# Tuning a minibinder against a lipocalin-like protein

The target is a lipocalin-like domain-containing protein from Weeksellaceae.

Target sequence: MFKSLLYLFVFLLFTQCNSQKTVKLMQQIPSFENIEQLEGNWYLIKKTTQQNDVVNSLEIQCLGKLYWEISKINGNYNLKKHFASGKNCETHVIKTDGLNYANGRLNYREGDIVKSELLEKLNEKAFKITEKSFANGETILIETFYEKR

Starting binder: MIFELNEYTIEKVKDLGSKSTYKITLPDGEELIVEIRESYKDEETDEYNLKVKVRDADKEVSQEFSVISDDPDEVDEKDLQLIVDDYLEIRSQ

In silico complex, binder last:
Amino acid sequence: MFKSLLYLFVFLLFTQCNSQKTVKLMQQIPSFENIEQLEGNWYLIKKTTQQNDVVNSLEIQCLGKLYWEISKINGNYNLKKHFASGKNCETHVIKTDGLNYANGRLNYREGDIVKSELLEKLNEKAFKITEKSFANGETILIETFYEKR
Amino acid sequence: MIFELNEYTIEKVKDLGSKSTYKITLPDGEELIVEIRESYKDEETDEYNLKVKVRDADKEVSQEFSVISDDPDEVDEKDLQLIVDDYLEIRSQ
Repeated sequence: MFKSLLYLFVFLLFTQCNSQKTVKLMQQIPSFENIEQLEGNWYLIKKTTQQNDVVNSLEIQCLGKLYWEISKINGNYNLKKHFASGKNCETHVIKTDGLNYANGRLNYREGDIVKSELLEKLNEKAFKITEKSFANGETILIETFYEKR
Repeated sequence: MIFELNEYTIEKVKDLGSKSTYKITLPDGEELIVEIRESYKDEETDEYNLKVKVRDADKEVSQEFSVISDDPDEVDEKDLQLIVDDYLEIRSQ
């Protein structure tokens, strides 16, 4: 009885060491392999900020009307950003150019603005975009979460 | 008006509009342009969200950064430092 319990305890210690390695591996979900996997309508569902290890959720106006449309047009993939603003949530579309997905980054141009955004896969139907904001000499991480519908 | 922040020389340039533009001179003499494009007041926090563009002085395409400020027309010097540092890091990739 005690020998079996001691062996189980030692086994649990080994699994804790493996759990540290496994936890690190389990937190690293593989990126989307190609832009074909990104085709679809990706709805904004959550936006958070992180500063000094404090995470806050931001209130999103017009939720349900904010989405990215990634579609194949004439053999090339295209990104259109659908957004809504104002008290009546009037909808608008921002067209982009030169959409490219490589090395976990979504690259495109919005007018004279070049965008290169880290896109982290959460599952087959969800990803997040991470960007930086600055305030009072400190960095704020902004994470925006999208879900395919 | 001319400032020196760490290794950068910062010249503030004021256009006909009310928003500031900054010319950043790097140690090697290269120049960057930092321009506030837009500002939006956050009614919940009473702070401004600034959209700030940074580009090489000889180029027309920019990177965009977000800044939280108490002033809709100015970027704090510490935030300018962070913006320029991040821009140079992105550009080097």

All structures and outcomes here are computed predictions, not measurements.

## Variant 1

Problem: With Lys41→Tyr/Ser62→Ala/Ser66→His/Ile83→Val, how does the binder fare against its parent, the best design so far?

Solution: Likely on par, so the starting design stays. Binder positions 62 and 66 hydrogen-bond through their backbones, to target Asp112 and Val114 and to Ser133 and Phe134 respectively, and the new side chains preserve this. Val83 still meets target Phe134, while position 41 makes no steady contact.

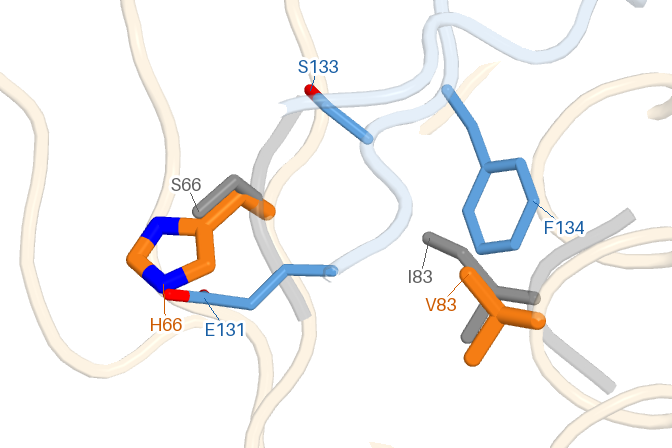
Ser66→His/Ile83→Val near target Ser133 and Phe134, with old side chains gray, new ones orange and target residues blue. Dashes in these pictures mark polar contacts in a single prediction; the discussion ignores those that don't recur across predictions.

## Variant 2

Problem: Does Glu44→Asn/Gln63→Tyr/Asp86→Glu give the target a stronger partner?

Solution: No, a much weaker one is predicted, with no reliable binding arrangement. In the parent, Glu44 lies near the like-charged target Glu59, Gln63 grazes target Val114, and Asp86 forms a salt bridge with target Lys132. Without a dependable structure, no single change can be blamed.

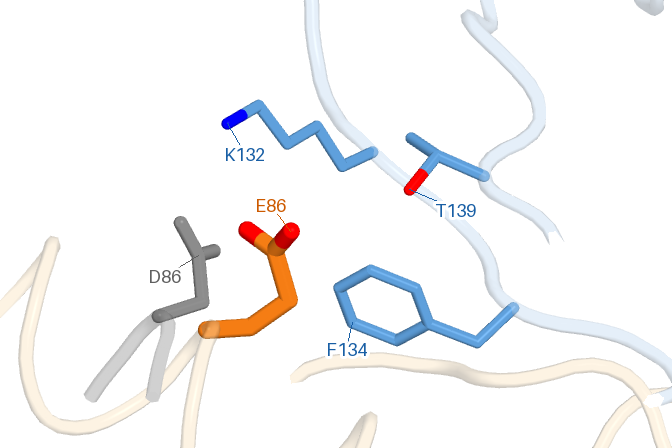
Asp86→Glu, overlaid on the parent's pose, near target Lys132 and Phe134.

## Variant 3

Problem: Any binding benefit from Glu44→Gln/Glu60→Lys/Asp79→Trp/Asp86→Ser?

Solution: None; the set is a large predicted liability. The binder's Asp79 hydrogen-bonds to the target backbone at Asn136 and Gly137, whereas Trp79 only brushes Phe134. Ser86 gives up the salt bridge to target Lys132. These losses probably outweigh Gln44's new hydrogen bond to target Glu59.

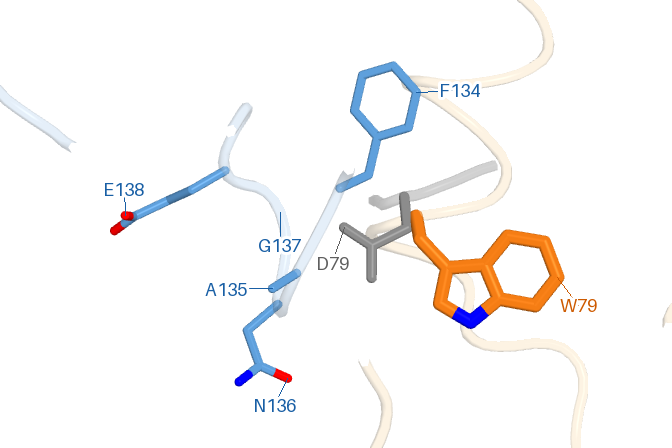
Asp79→Trp beside target Phe134 through Glu138.

## Variant 4

Problem: Were the binder to carry Glu64→Asn/Asp79→Asn/Ile83→Met, how would it compare?

Solution: Likely worse than the parent. Asn79 keeps the hydrogen bonds to the target loop and adds one to Ala135, and Met83 still rests on target Phe134. Asn64 loses a salt bridge to target Lys115, and position 79 loses its charge, but the cause remains unresolved.

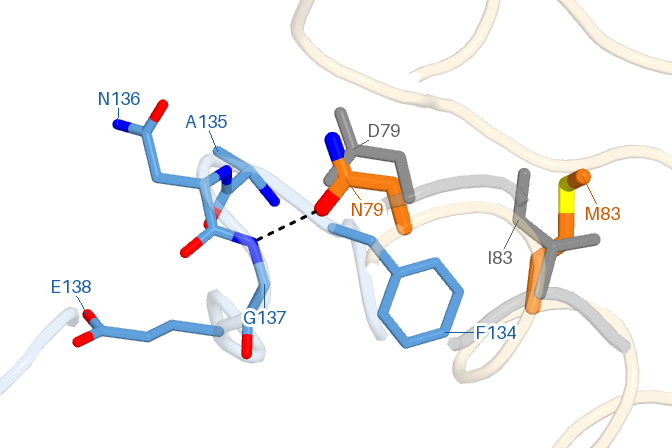
Asp79→Asn/Ile83→Met beside target Phe134 through Glu138.

## Variant 5

Problem: Would Ser62→Ala/Glu64→Ile/Ser66→His/Asp86→Glu make a stronger partner?

Solution: Yes, a stronger one is predicted, and it becomes the parent. Ile64 forgoes the salt bridge to target Lys115 but offers target Ile113 a greasy, branched side chain well suited to a strand. The longer Glu86 keeps its bridge to target Lys132 and now also leans against it, while the binder's Gln93 gains a hydrogen bond to target Arg105. Since Ala62 and His66 appeared in the neutral variant 1, positions 64 and 86 are the likelier contributors.

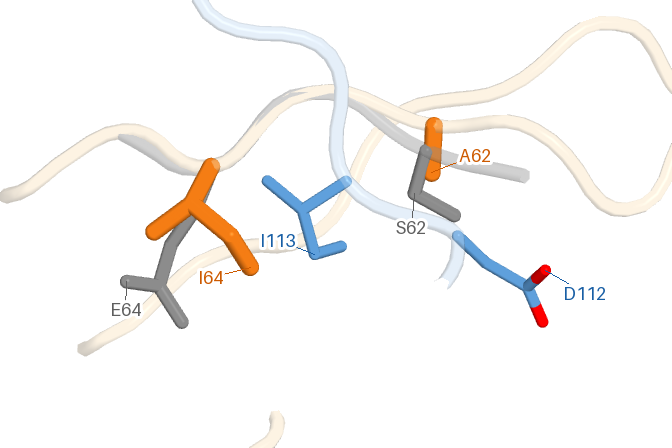
Ser62→Ala/Glu64→Ile near target Asp112 and Ile113, with the old binder overlaid on the new pose.

## Variant 6

Problem: Is anything gained from Tyr40→Phe/Lys41→Gln/Glu44→Tyr/Leu82→Ile?

Solution: No, predicted binding suffers greatly. Only position 82, on the binder's helix, has steady target contacts: leucine covers Phe134, Gly137 and Glu138, while isoleucine misses Glu138. The binder also shifts, gaining salt bridges to target Asp112 but losing its hydrogen bond to Arg105. Branching near the backbone may fit this helical site poorly.

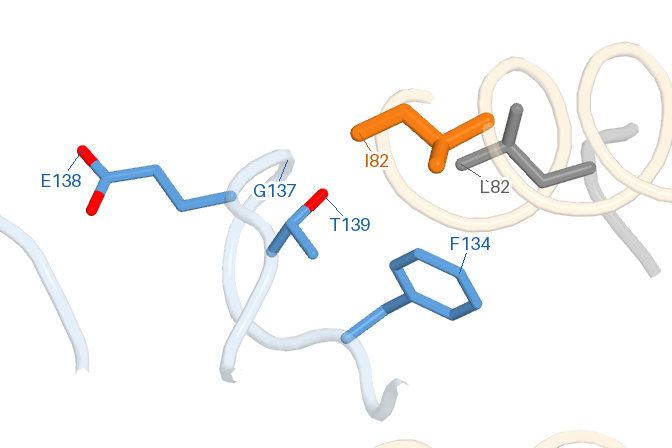
Leu82→Ile near target Phe134, Gly137 and Glu138.

## Variant 7

Problem: How would a binder with Thr45→Ser/Val67→Thr/Gln93→Phe fare?

Solution: Likely far worse, with no trustworthy placement on the target. Phenylalanine cannot reproduce the side-chain hydrogen bonding that Gln93 can offer target Arg105. Thr67 also adds polarity to the binder strand that pairs with the target, so the cause is uncertain.

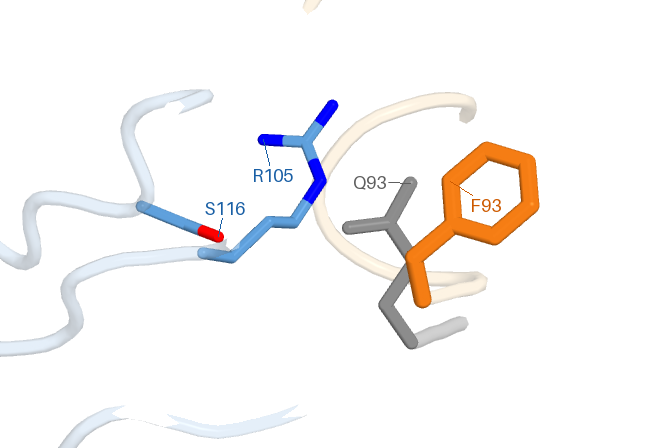
Gln93→Phe, overlaid on the parent's pose, near target Arg105 and Ser116.

## Variant 8

Problem: Does the target get a stronger partner from Glu38→Lys/Ile68→Leu/Glu86→Ile?

Solution: No, a far weaker one is expected, and the binder finds no convincing position. Ile86 cannot form a salt bridge with target Lys132, a plausible cause. Leu68 is a milder swap beside target Ala135, and Lys38 reverses a charge that has no steady target partner.

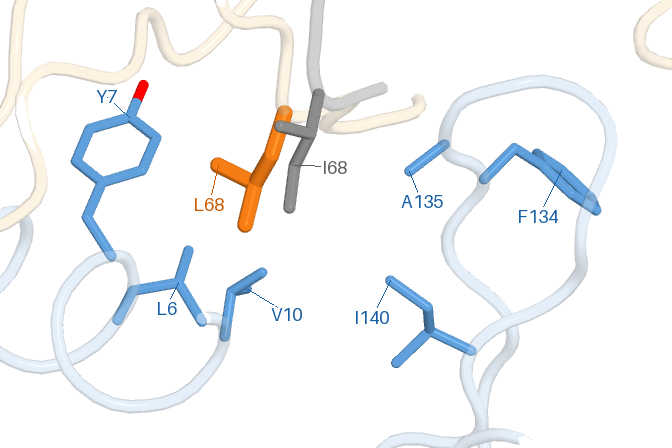
Ile68→Leu, overlaid on the parent's pose, near target Phe134, Ala135 and Ile140.

## Variant 9

Problem: Any benefit from Tyr40→Asp/Tyr48→Ile/Asn49→Leu?

Solution: None; it is a predicted liability. These strand positions make no steady target contact, yet the binder shifts. Its Asp42 and Glu44 gain salt bridges to target Lys47, while Asp79 loses contact with target Phe134, Ala135 and Asn136. Changes within the binder's sheet may thus disturb the interface indirectly.

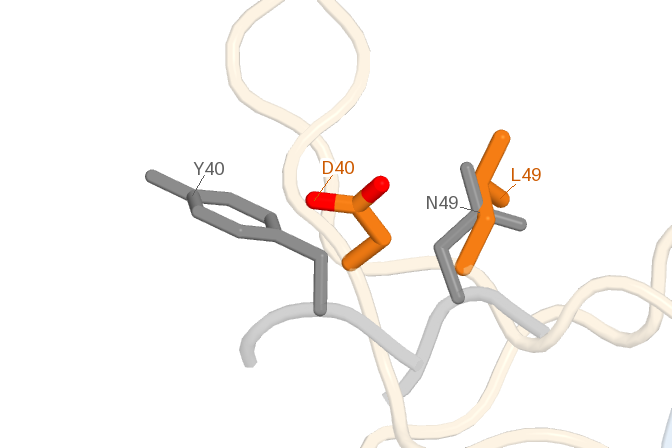
Tyr40→Asp/Asn49→Leu, with the old binder overlaid on the new pose and no target residue near enough to draw.

## Variant 10

Problem: With Met1→Gly/Glu44→Asn/Val61→Glu, where would the binder stand?

Solution: Likely ahead of the parent, which it replaces. Binder positions 1 and 44 make no steady contact, and Glu61 lies against target Val114 just as valine does. A negative charge might suit the nearby target Arg109, but no salt bridge appears, and the contacts leave the gain unexplained.

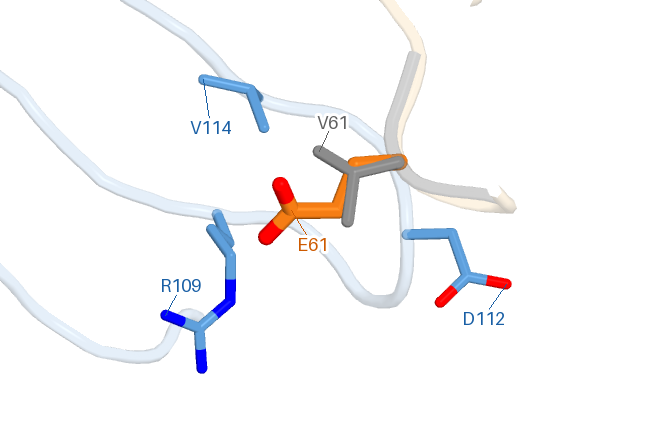
Val61→Glu near target Arg109, Asp112 and Val114.

## Variant 11

Problem: Does Leu16→Pro/Arg37→Tyr/Gln63→Tyr/Ile64→Glu strengthen the partnership?

Solution: No, it is predicted to weaken it. Glu64 regains the salt bridge to target Lys115 but stops packing on Ile113, which suggests that nonpolar contact is worth more here. Tyr63 also settles onto target Val114 and the binder's Gln93 no longer rests on target Arg105, so position 64 may not act alone.

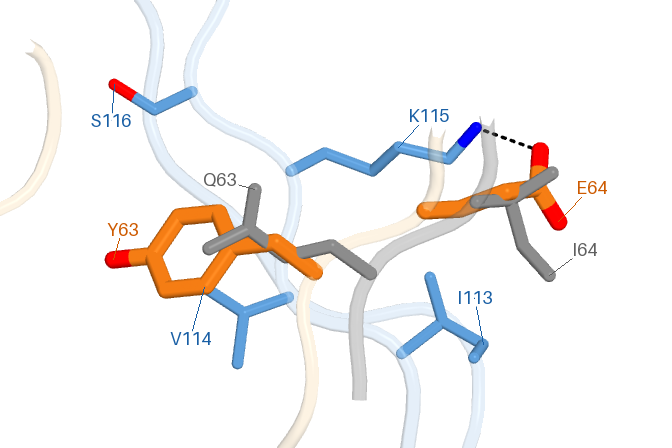
Ile64→Glu/Gln63→Tyr beside target Ile113 through Ser116.

## Variant 12

Problem: Does binding benefit from Ala62→Asn/Phe65→Leu/Glu86→Asp?

Solution: No, the predicted cost is large, and no credible complex emerges. The starting binder reaches target Lys132 with Asp86, so that shortening is an unlikely sole cause. Asn62 may disturb the backbone pairing, or Leu65 may support the binder's fold less well than phenylalanine.

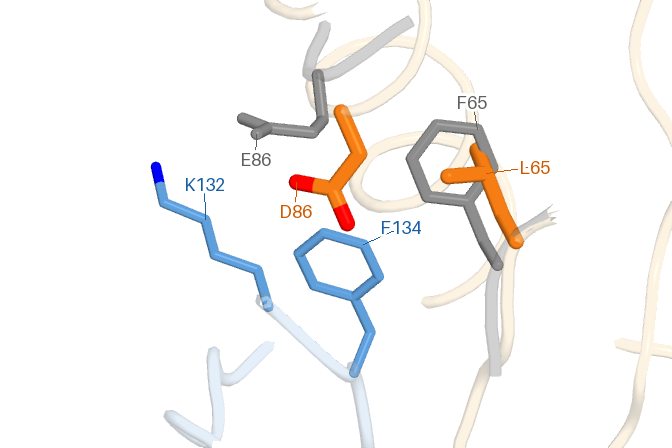
Glu86→Asp/Phe65→Leu, overlaid on the parent's pose, near target Lys132 and Phe134.

## Variant 13

Problem: Were the binder to carry Glu60→Arg/Ile64→Val/Ile68→Leu, how would it do?

Solution: Likely level with the parent, which stays. Arg60 turns a like-charge encounter with target Asp112 into a salt bridge, without net gain for the set. Val64 still meets target Ile113, and Leu68 keeps both its backbone bond to target Phe134 and its contact with Ala135. Leu68 alone therefore probably does not explain variant 8.

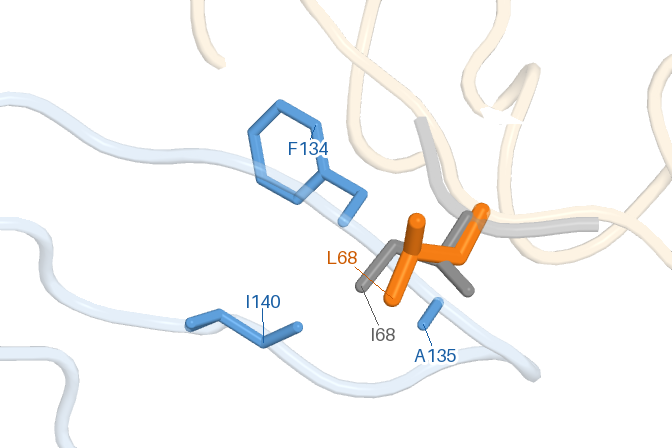
Ile68→Leu near target Phe134, Ala135 and Ile140.

## Variant 14

Problem: Would Thr21→Ile/Ile24→Val/Gln63→Tyr give the target a stronger partner?

Solution: No, the prediction is a weaker one. Tyr63, the only change touching the target, sits against Val114, while the binder's Gln93 again loses its packing on target Arg105. All three variants with Tyr63 fare worse, hinting that a ring is unwelcome here, though it never comes alone.

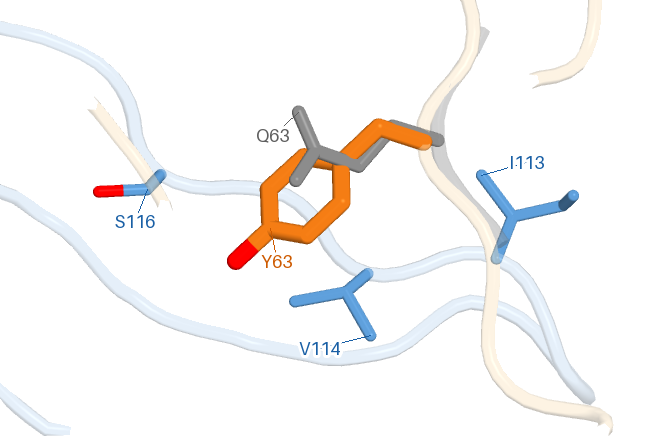
Gln63→Tyr near target Ile113, Val114 and Ser116.

## Variant 15

Problem: Any binding benefit from Glu60→Asp/Glu61→Lys/Ile64→Leu?

Solution: None; a loss is expected. Lys61 and Leu64 keep the contacts with target Val114 and Ile113, and Asp60 hardly reaches target Asp112. The binder's Gln93 loses its packing on target Arg105. A positive charge near target Arg109 could be unfavorable, but the contacts do not settle it.

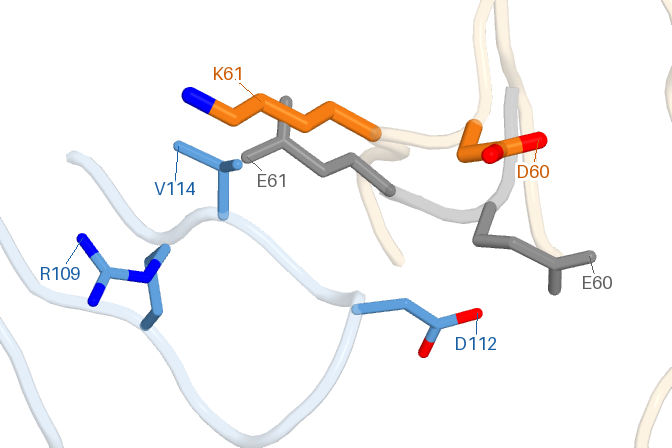
Glu61→Lys/Glu60→Asp near target Arg109, Asp112 and Val114.

## Variant 16

Problem: How would Glu61→Asp/Phe65→Ala/Asp79→Glu/Glu86→Lys compare with the parent?

Solution: Likely far worse, with no dependable pose. Lys86 would face target Lys132 with a like charge, Glu79 may overreach the target loop, and Ala65 removes a large nonpolar side chain. Any of these could contribute.

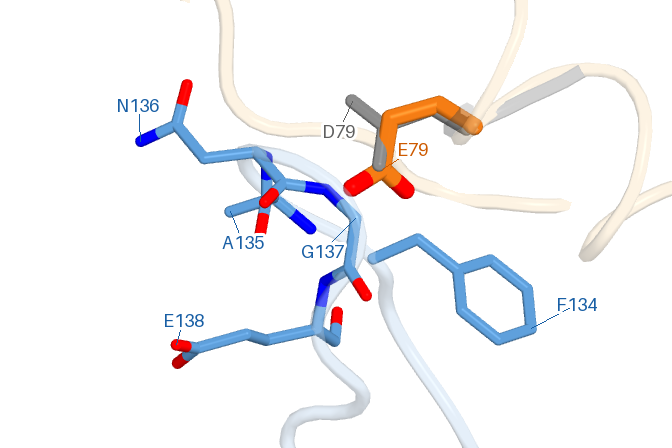
Asp79→Glu, overlaid on the parent's pose, beside target Phe134 through Glu138.

## Variant 17

Problem: Does Gln63→Phe/Lys78→Leu/Asp79→Ser/Leu82→Ala make a stronger partner?

Solution: No, a much weaker one is computed. Ser79 keeps the hydrogen bonds to the target loop but no longer packs on Phe134 or Ala135, and Ala82 loses target Gly137 and Glu138. Leu78 meets target Asn136 instead of Gly137, and Phe63 puts another ring on target Val114. The smaller helix side chains probably leave the loop poorly covered.

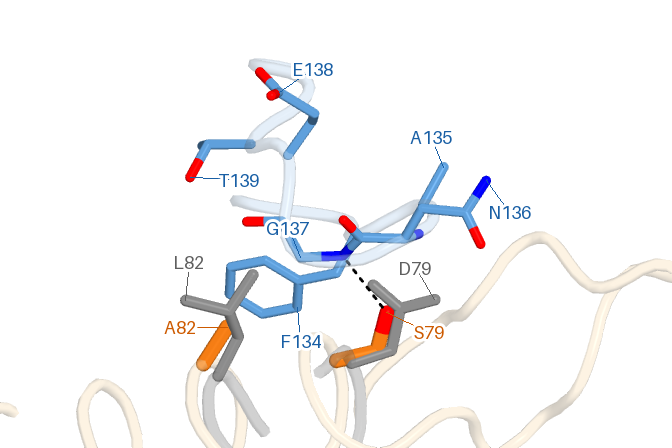
Asp79→Ser/Leu82→Ala beside target Phe134 through Thr139.

## Variant 18

Problem: Is there a benefit from Glu60→Tyr/Leu82→Tyr/Ile90→Met?

Solution: No, a severe penalty is predicted. Tyr82 retains leucine's contacts and adds a hydrogen bond to the backbone of target Gly137, and Tyr60 lies against target Asp112. Met90 loses a faint touch on target Ser116, and Gln93 its packing on target Arg105. These contacts do not explain so large a drop.

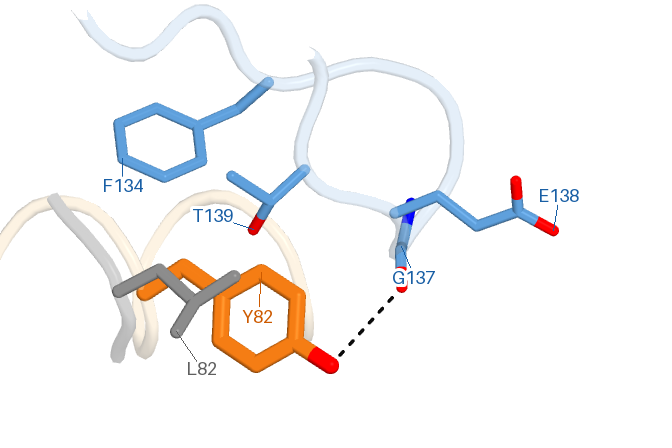
Leu82→Tyr near target Phe134, Gly137 and Glu138.

## What this target wants

The best design is variant 10, which includes the changes of variant 5. It has a confidently modelled interface and is predicted to bind far better than the start.

Final binder: GIFELNEYTIEKVKDLGSKSTYKITLPDGEELIVEIRESYKDENTDEYNLKVKVRDADKEEAQIFHVISDDPDEVDEKDLQLIVDEYLEIRSQ

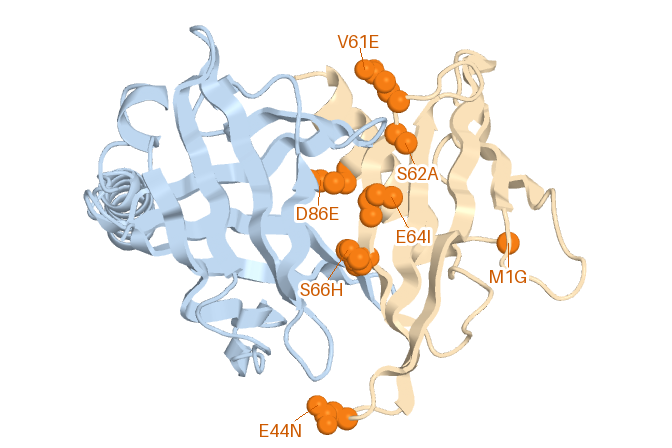
The final complex, with the target pale blue, the binder pale orange and side chains that differ from the start as orange spheres.

The predictions favor a binder strand that pairs with the target backbone: position 62 with Asp112 and Val114, and positions 66 and 68 with Ser133 and Phe134. Along it, they favor a small residue at 62, isoleucine or valine at 64 against target Ile113, and isoleucine or leucine at 68 against target Ala135. Glutamate at 61, just before the strand, belongs to the best combination.

On the binder's helix, they favor Asp79 hydrogen-bonding to the target's Asn136–Gly137 loop, Leu82 and a nonpolar residue at 83 on target Phe134, and an acid at 86 for target Lys132. At the binder's end, Gln93 hydrogen-bonds to target Arg105 and Ser116.

Because changes always come in groups, the warnings are inferences. The predictions disfavor aromatic rings at binder position 63, replacing Phe65, Asp79 or Leu82, and removing the negative charge at 86.